# Mutating a minibinder against a DUF2690 protein

The target is a DUF2690 domain-containing protein from Micrococcaceae, or possibly one domain of it.

Target sequence: MRKLTKFAAGGAIAATALLVAPSAHASDYHHGRDPIATGCTAGAYAISSWPLVNTRYNQVQGSIQLMYSPNCQTNWINLYGNVNGNEYAAGIFVGSVPGGGMHAGFSNAGSDYSLMVYAPGSTCVTVGSNITDIQSGVVEMNDSRYFC

Starting minibinder: MTIEEIIEELKELQKSYNEYYKEKGKKPVSFPAFVFMVFFIAKENGTDIPKTIEFLKEFFKKVKK

Here is the predicted structure of the unmutated complex.
Amino acid sequence: MRKLTKFAAGGAIAATALLVAPSAHASDYHHGRDPIATGCTAGAYAISSWPLVNTRYNQVQGSIQLMYSPNCQTNWINLYGNVNGNEYAAGIFVGSVPGGGMHAGFSNAGSDYSLMVYAPGSTCVTVGSNITDIQSGVVEMNDSRYFC
Amino acid sequence: MTIEEIIEELKELQKSYNEYYKEKGKKPVSFPAFVFMVFFIAKENGTDIPKTIEFLKEFFKKVKK
């Protein structure tokens, strides 16, 4: 009978322990870090995407994606704007904490991405976003969304 | 706090916010966009602007260490 296959499993367990021996501190290691520089973009995907609608003109003027990295258990945002003369700003927050916010922002048509928040398991995140006219300083869109 | 005091505190916070995120490679936000982020934070936490200002001041004080 194949009772000795447990020896091979024992070897795999030892290798796994070396690879996943992170401390509690290491479990939040990625919080506030760059998703590209950390490699957290590998295997990441958008869990939601939505348009940025300028409410003054009733026009789509950008888009935003909520990203998830299963490897890092993090979320961040990708932010896109397609209108010159606008400022685009967005933040991602974990729980009720203002100090957990990580932002993306740019002026004119372009793109940016936020730093990561560590959101393991079913940890909920909040995403806020706005469009501001650079010339007047008038905020033309302000939105908030909650994800679990 | 008076409205004038709130505006002055928000200008100082914006500087701290933009400096903090500049070190992390992020572009600065304008004052109107920053103010709306603060309003958003206050609303989402069921609190007011002065309390949110004090919380963010403490946050940026900690992370500069």

Every structure and outcome here is a computed prediction, and none is a measurement of binding.

## Trial 1: N45D and L56I

The binder's Asn45, on helix 2, hydrogen-bonds to the backbone of target Ser96, while Leu56, on helix 3, rests against target Pro98. With both mutated, the modelled interface deteriorates sharply. No reliable pose emerges. Aspartate cannot donate a hydrogen bond as asparagine can, which may matter, but either mutation could be responsible. The starting sequence remains the working design.

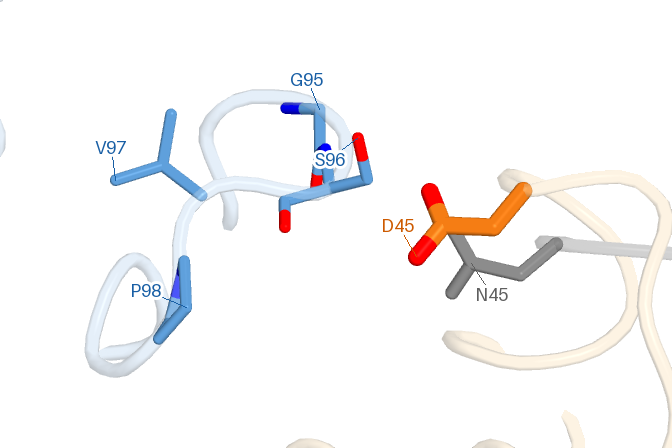
N45D beside target Gly95, Ser96, Val97 and Pro98, with the old side chain gray, the new one orange and target residues blue, as in all the close-ups. In every panel, a dashed line is a polar contact in that particular model; the text goes by what most predictions agree on, which may be fewer bonds.

## Trial 2: M37L and F40V

On binder helix 2, Met37 touches target Ala89 and Ala90, and Phe40 covers target Gly128 and Ser144. The variant ranks far better and becomes the working design.

Leu37 meets the target's Ala90, Met102 and Gly128, while Val40 keeps the contacts phenylalanine had. More compact side chains may let the helix settle against these strands, though the credit belongs to the pair.

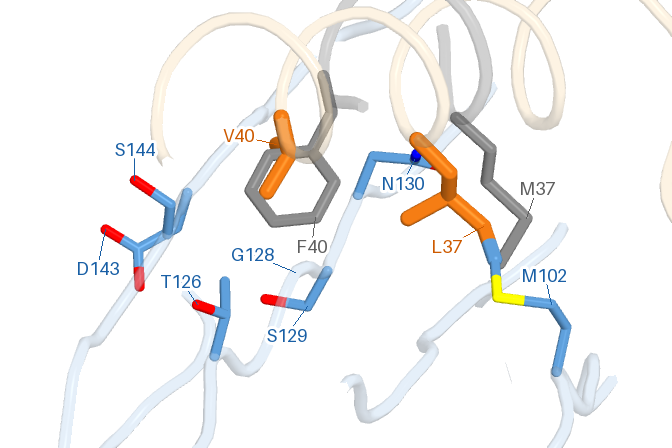
F40V and M37L with target Met102, Thr126, Gly128, Asn130 and Ser144.

## Trial 3: F36E

Phe36, also on binder helix 2, lies against target Val139 and Asn142. With glutamate there, the modelled interface improves, and F36E joins the working design.

Glu36 keeps both contacts and adds a hydrogen bond to Asn142. Its carboxylate can accept a bond from the asparagine's amide, which probably suits this partly polar patch better than a phenyl ring does.

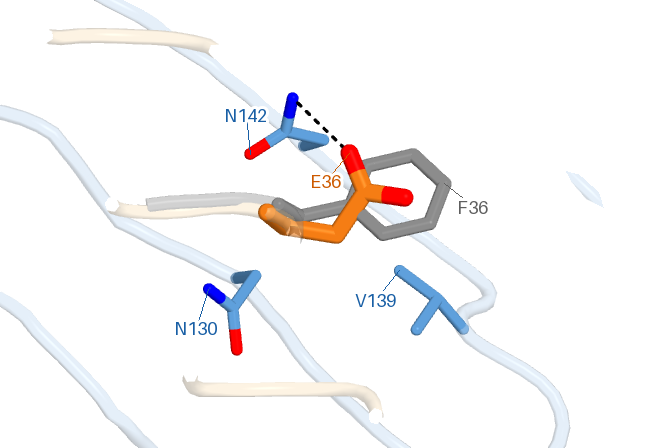
F36E with target Asn130, Val139 and Asn142.

## Trial 4: Q14H and K24R

On binder helix 1, Gln14 has no lasting contact with the target, whereas Lys24 touches target Leu115 and hydrogen-bonds to the backbone of target Gly32. The pair ranks worse and is dropped.

Arg24 still reaches Leu115 but loses the hydrogen bond, perhaps because its broader tip fits less well. His14 makes no regular contact either, but could affect the helix itself.

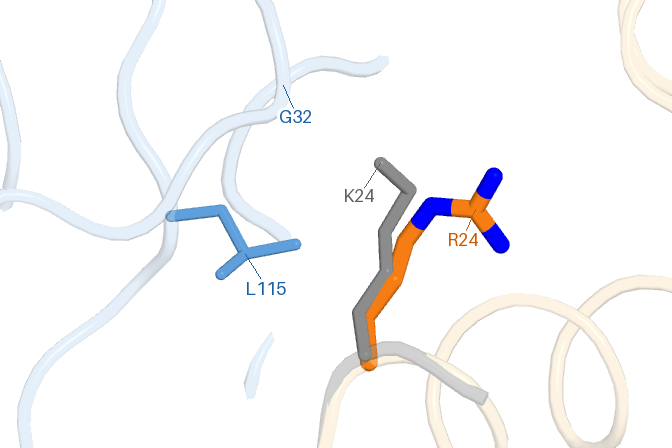
K24R with target Gly32 and Leu115.

## Trial 5: Y17F and L37F

The binder's Tyr17, on helix 1, touches target Met102, and its Leu37 sits against target Ala90. When both become phenylalanine, the modelled interface deteriorates, so neither is kept.

Phe17 loses regular contact with the target. Phe37 spreads across target Ala89, Ala90 and Phe93, but binder Val40 leaves target Gly128. The ring may prop helix 2 away from the strands, though the missing hydroxyl at 17 could also contribute.

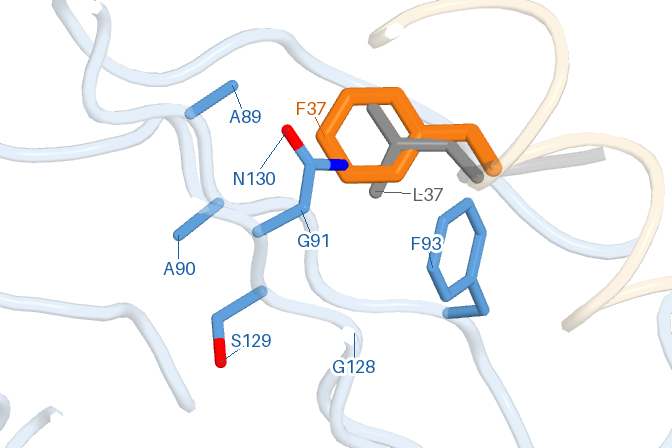
L37F with target Ala89, Ala90, Phe93 and Gly128.

## Trial 6: I41E

Ile41, on binder helix 2, makes a hydrophobic contact with target Phe93. Glutamate ranks far worse and is discarded.

The pose shifts, and Glu41 hydrogen-bonds to target His103 and the backbones of Gly99 and Gly101. Meanwhile, binder Tyr21 and Lys24 lose their bonds to target Met102 and Gly32. The new bonds probably cannot repay the cost of putting a charge in a greasy spot.

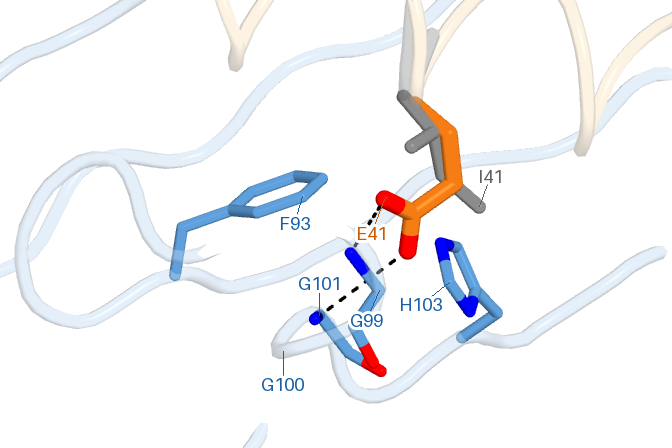
I41E with target Phe93, Gly99, Gly101 and His103, the old binder overlaid on the new pose.

## Trial 7: F59Y

Phe59, on binder helix 3, lies against Gly99 in a target loop. Adding a hydroxyl leaves the modelled interface about level, and the working design keeps phenylalanine.

Tyr59 touches target Val97 and Pro98 and hydrogen-bonds to the Pro98 backbone. That bond may simply offset the lost Gly99 contact and the water the hydroxyl gives up.

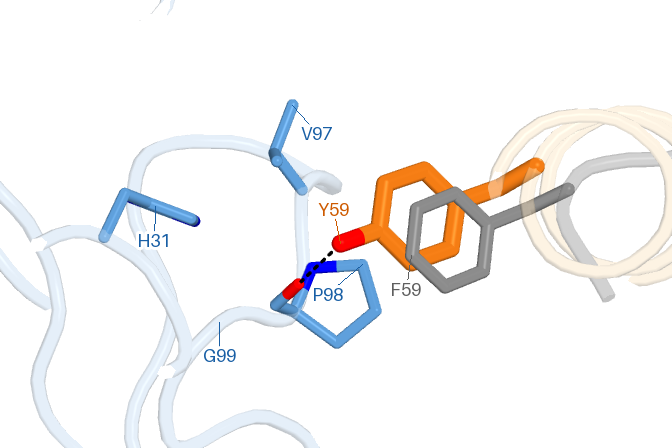
F59Y with target Val97, Pro98 and Gly99.

## Trial 8: Y21M and L56Y

Tyr21, on binder helix 1, touches target Gly101, Met102 and Leu115 and hydrogen-bonds to the backbones of Gly100 and Met102. Binder Leu56 rests on target Pro98. This variant ranks worse and is set aside.

Met21 retains only Leu115, and Tyr56 contacts target Gly99 in place of Pro98. Losing the hydroxyl that holds the target loop is a plausible cause, although Y21M is not tested alone.

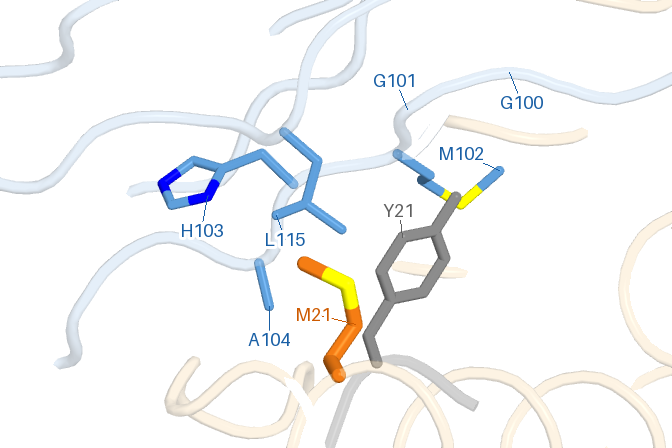
Y21M with target Gly100, Gly101, Met102 and Leu115.

## Trial 9: P32K

Pro32, early in binder helix 2, nestles against target Gly137. The modelled interface deteriorates greatly with lysine, so proline stays.

Lys32 hydrogen-bonds to the Gly137 backbone and touches target Val139. Those gains apparently cannot replace proline's compact ring, which may both fit the glycine closely and steady the start of the helix.

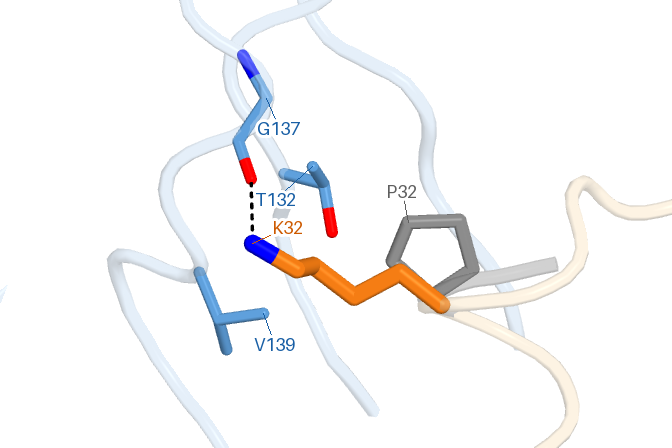
P32K with target Thr132, Gly137 and Val139.

## Trial 10: K27Y

Lys27, in the binder loop between helices 1 and 2, leans on target Phe106. Tyrosine ranks worse and is not carried forward.

Tyr27 touches target Gly105 as well as Phe106, but binder Lys26 loses contact with target Tyr113, and binder Tyr21 loses its bond to target Met102. The stiffer, bulkier side chain may unsettle its neighbours.

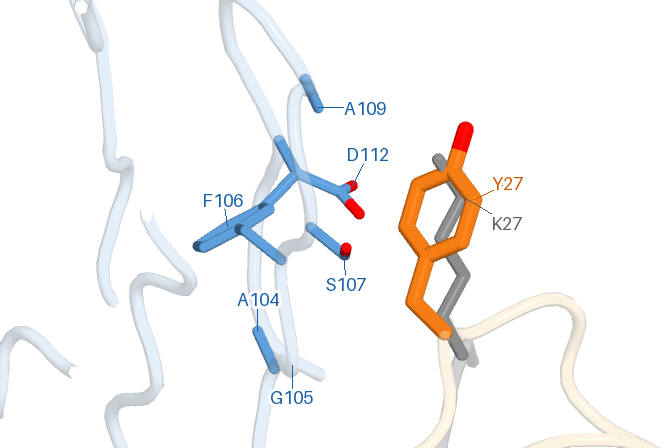
K27Y with target Gly105, Phe106 and Asp112.

## Trial 11: S30D

In the same binder loop, Ser30 hydrogen-bonds to target Glu87 through both backbone and side chain. Aspartate ranks far worse, and serine is retained.

The variant has no dependable predicted pose. It replaces a hydrogen-bond donor with a negative charge beside a glutamate, so repulsion is a likely explanation.

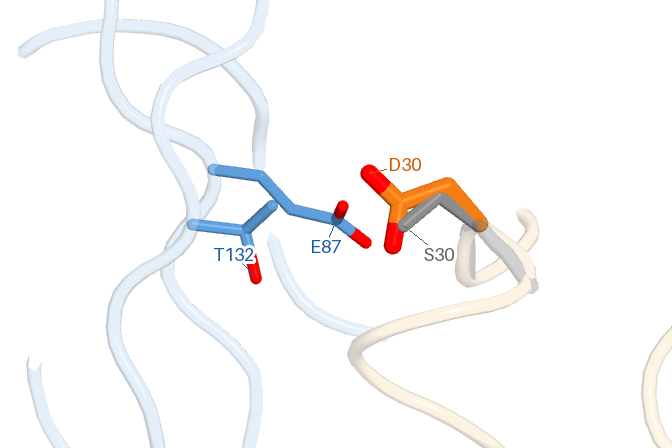
S30D with target Glu87 and Thr132, the variant overlaid on the working design's pose.

## Trial 12: F59M

Methionine replaces the binder's Phe59 ring, which rests on target Gly99. The modelled interface deteriorates, leaving the working design unchanged.

Met59 only grazes target Pro98. Since tyrosine is tolerated here, the loop seems to prefer a broad aromatic face to a flexible chain.

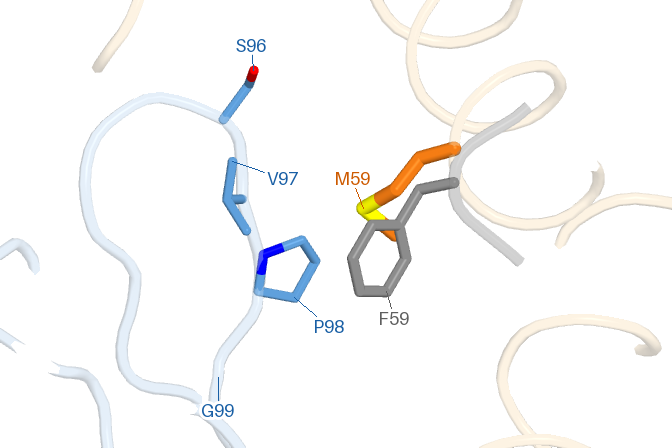
F59M with target Ser96, Val97, Pro98 and Gly99.

## Trial 13: K27M and A33L

The binder's Lys27 touches target Phe106, and the backbone of its Ala33, on helix 2, hydrogen-bonds to target Asn130. Together the mutations rank far worse, and both are dropped.

No trustworthy pose is found. Leucine may be too large where the backbone comes so close to the target, but the loss of charge at 27 could share the blame.

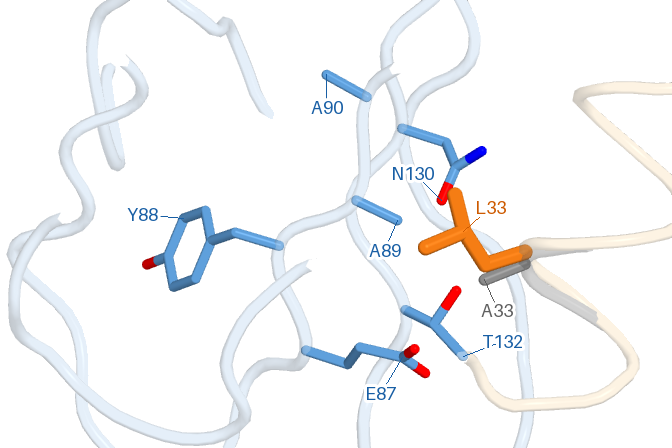
A33L with target Glu87, Ala89, Asn130 and Thr132, the variant overlaid on the working design's pose.

## Trial 14: V29Y and F59Q

Val29, in the binder loop, only brushes target Glu87, Ala89 and His103, while binder Phe59 covers target Gly99. The modelled interface deteriorates steeply, and neither mutation is adopted.

Tyr29 rests against Ala89 and His103 and hydrogen-bonds to the backbones of target Ala90 and Met102. Gln59 touches target Pro98. Losing the ring at 59 may outweigh the new bonds, or Tyr29 may itself crowd the interface.

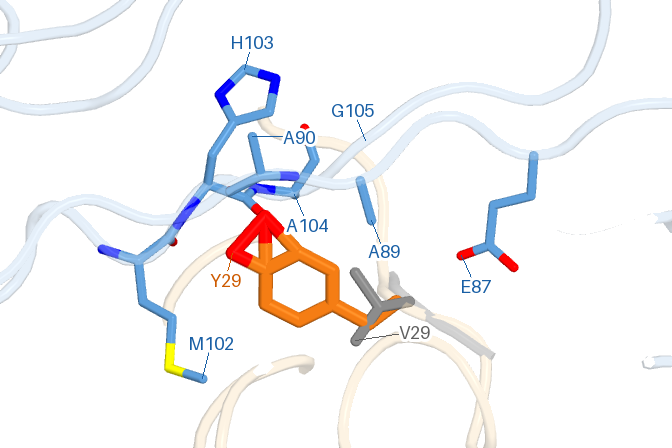
V29Y with target Glu87, Ala89, Ala90, Met102 and His103.

## Trial 15: P32I

Isoleucine takes the place of binder Pro32, next to target Gly137. It ranks far worse, so the working design keeps proline.

Ile32 makes only faint contact with target Gly137 and Val139. With both a charged and a hydrophobic replacement faring badly, proline's shape and rigidity look like the important features.

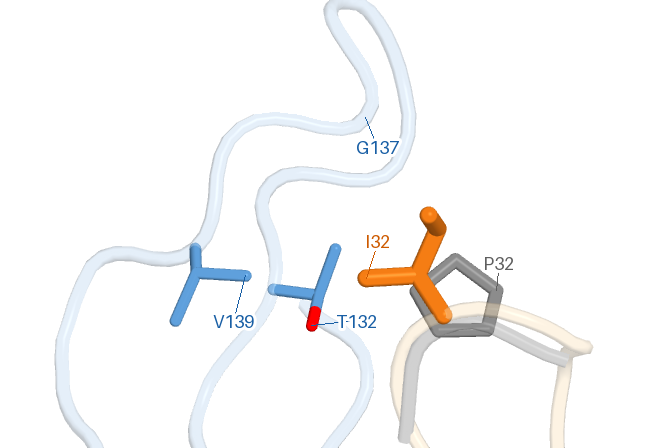
P32I with target Thr132, Gly137 and Val139.

## Trial 16: V40I

The binder's Val40 sits over target Gly128 and Ser144, and isoleucine lengthens it by one carbon. The modelled interface deteriorates, and valine stays.

Ile40 touches the same residues, so the contacts do not explain the result. Space may be tight, which would fit the earlier gain when Phe40 was shrunk alongside M37L.

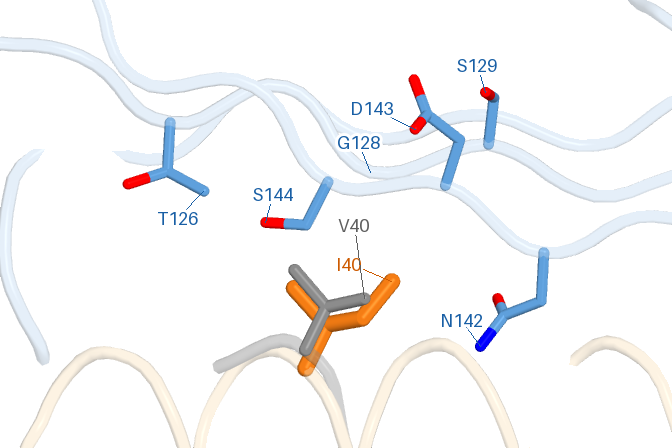
V40I with target Thr126, Gly128, Asn142 and Ser144.

## Trial 17: F59L

Here the binder's Phe59, against target Gly99, becomes leucine. The variant ranks far worse and is discarded.

Leu59 hardly reaches Gly99, and binder Tyr21 and Lys24 lose their bonds to the target's backbone. Hydrophobicity alone seems insufficient: a flat ring can probably lie along the exposed glycine backbone in a way that leucine cannot.

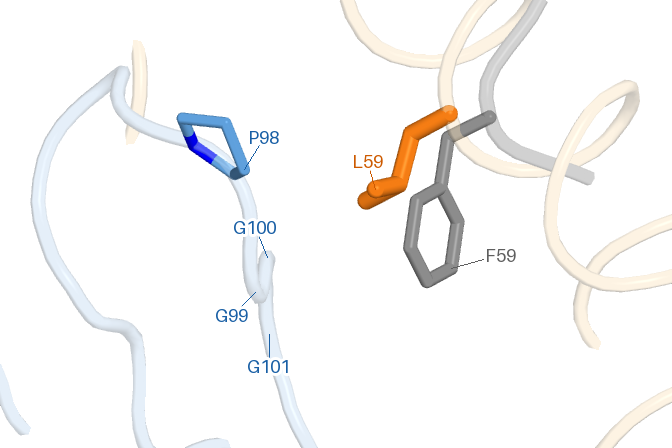
F59L with target Pro98, Gly99, Gly100 and Gly101.

## Trial 18: A33H

Binder Ala33, whose backbone hydrogen-bonds to target Asn130, becomes histidine. The modelled interface deteriorates severely, and alanine is kept.

His33 touches target Glu87, Tyr88, Ala89, Asn130 and Thr132, hydrogen-bonding to Asn130, Thr132 and the Glu87 backbone. These contacts do not account for the decline. As in the variant carrying Leu33, a large side chain may be wedged where the helix needs to lie close.

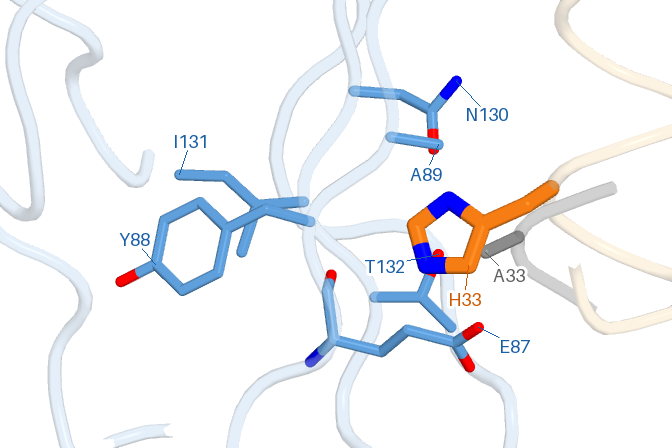
A33H with target Glu87, Tyr88, Ala89, Asn130 and Thr132.

## The final design

The best design is the one from trial 3, carrying F36E, M37L and F40V. It ranks far better than the start, and its interface is predicted with confidence.

Final minibinder: MTIEEIIEELKELQKSYNEYYKEKGKKPVSFPAFVELVFVIAKENGTDIPKTIEFLKEFFKKVKK

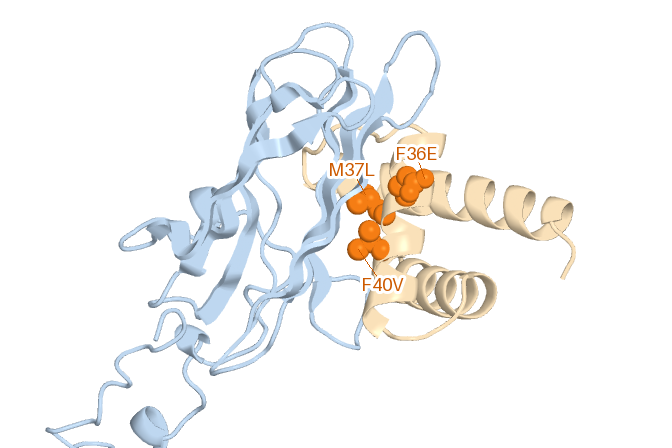
The final complex, with the target pale blue, the binder pale orange and the side chains that differ from the start as orange spheres.

## What this target wants from a binder

The predictions favor a helix 2 that lies close to the target's strands. On the binder, that means proline at 32 against target Gly137, alanine at 33 by Asn130, and compact hydrophobic residues at 37 and 40, where leucine and valine gain as a pair. Position 36 prefers glutamate, a hydrogen-bond partner for target Asn142, while 41 prefers hydrophobic isoleucine against target Phe93. Binder Glu44 bonds to target Ser144 but is untested.

Along the target loop from Ser96 to Met102, the predictions favor an aromatic ring at binder position 59. Binder Tyr17, Tyr21, Lys24, Asn45 and Leu56 also look worth keeping, though each is changed only in a pair.

In the binder loop, Ser30 supplies a donor for target Glu87, Lys27 leans on target Phe106, and the untested Lys26 forms a salt bridge with target Asp112.

The predictions disfavor negative charge at binder positions 30 and 41, replacing Pro32, extra bulk at 27, 33 or 40, and a nonaromatic side chain at 59. New hydrogen bonds are no guarantee: Lys32, His33 and Glu41 all make them, and all rank far worse.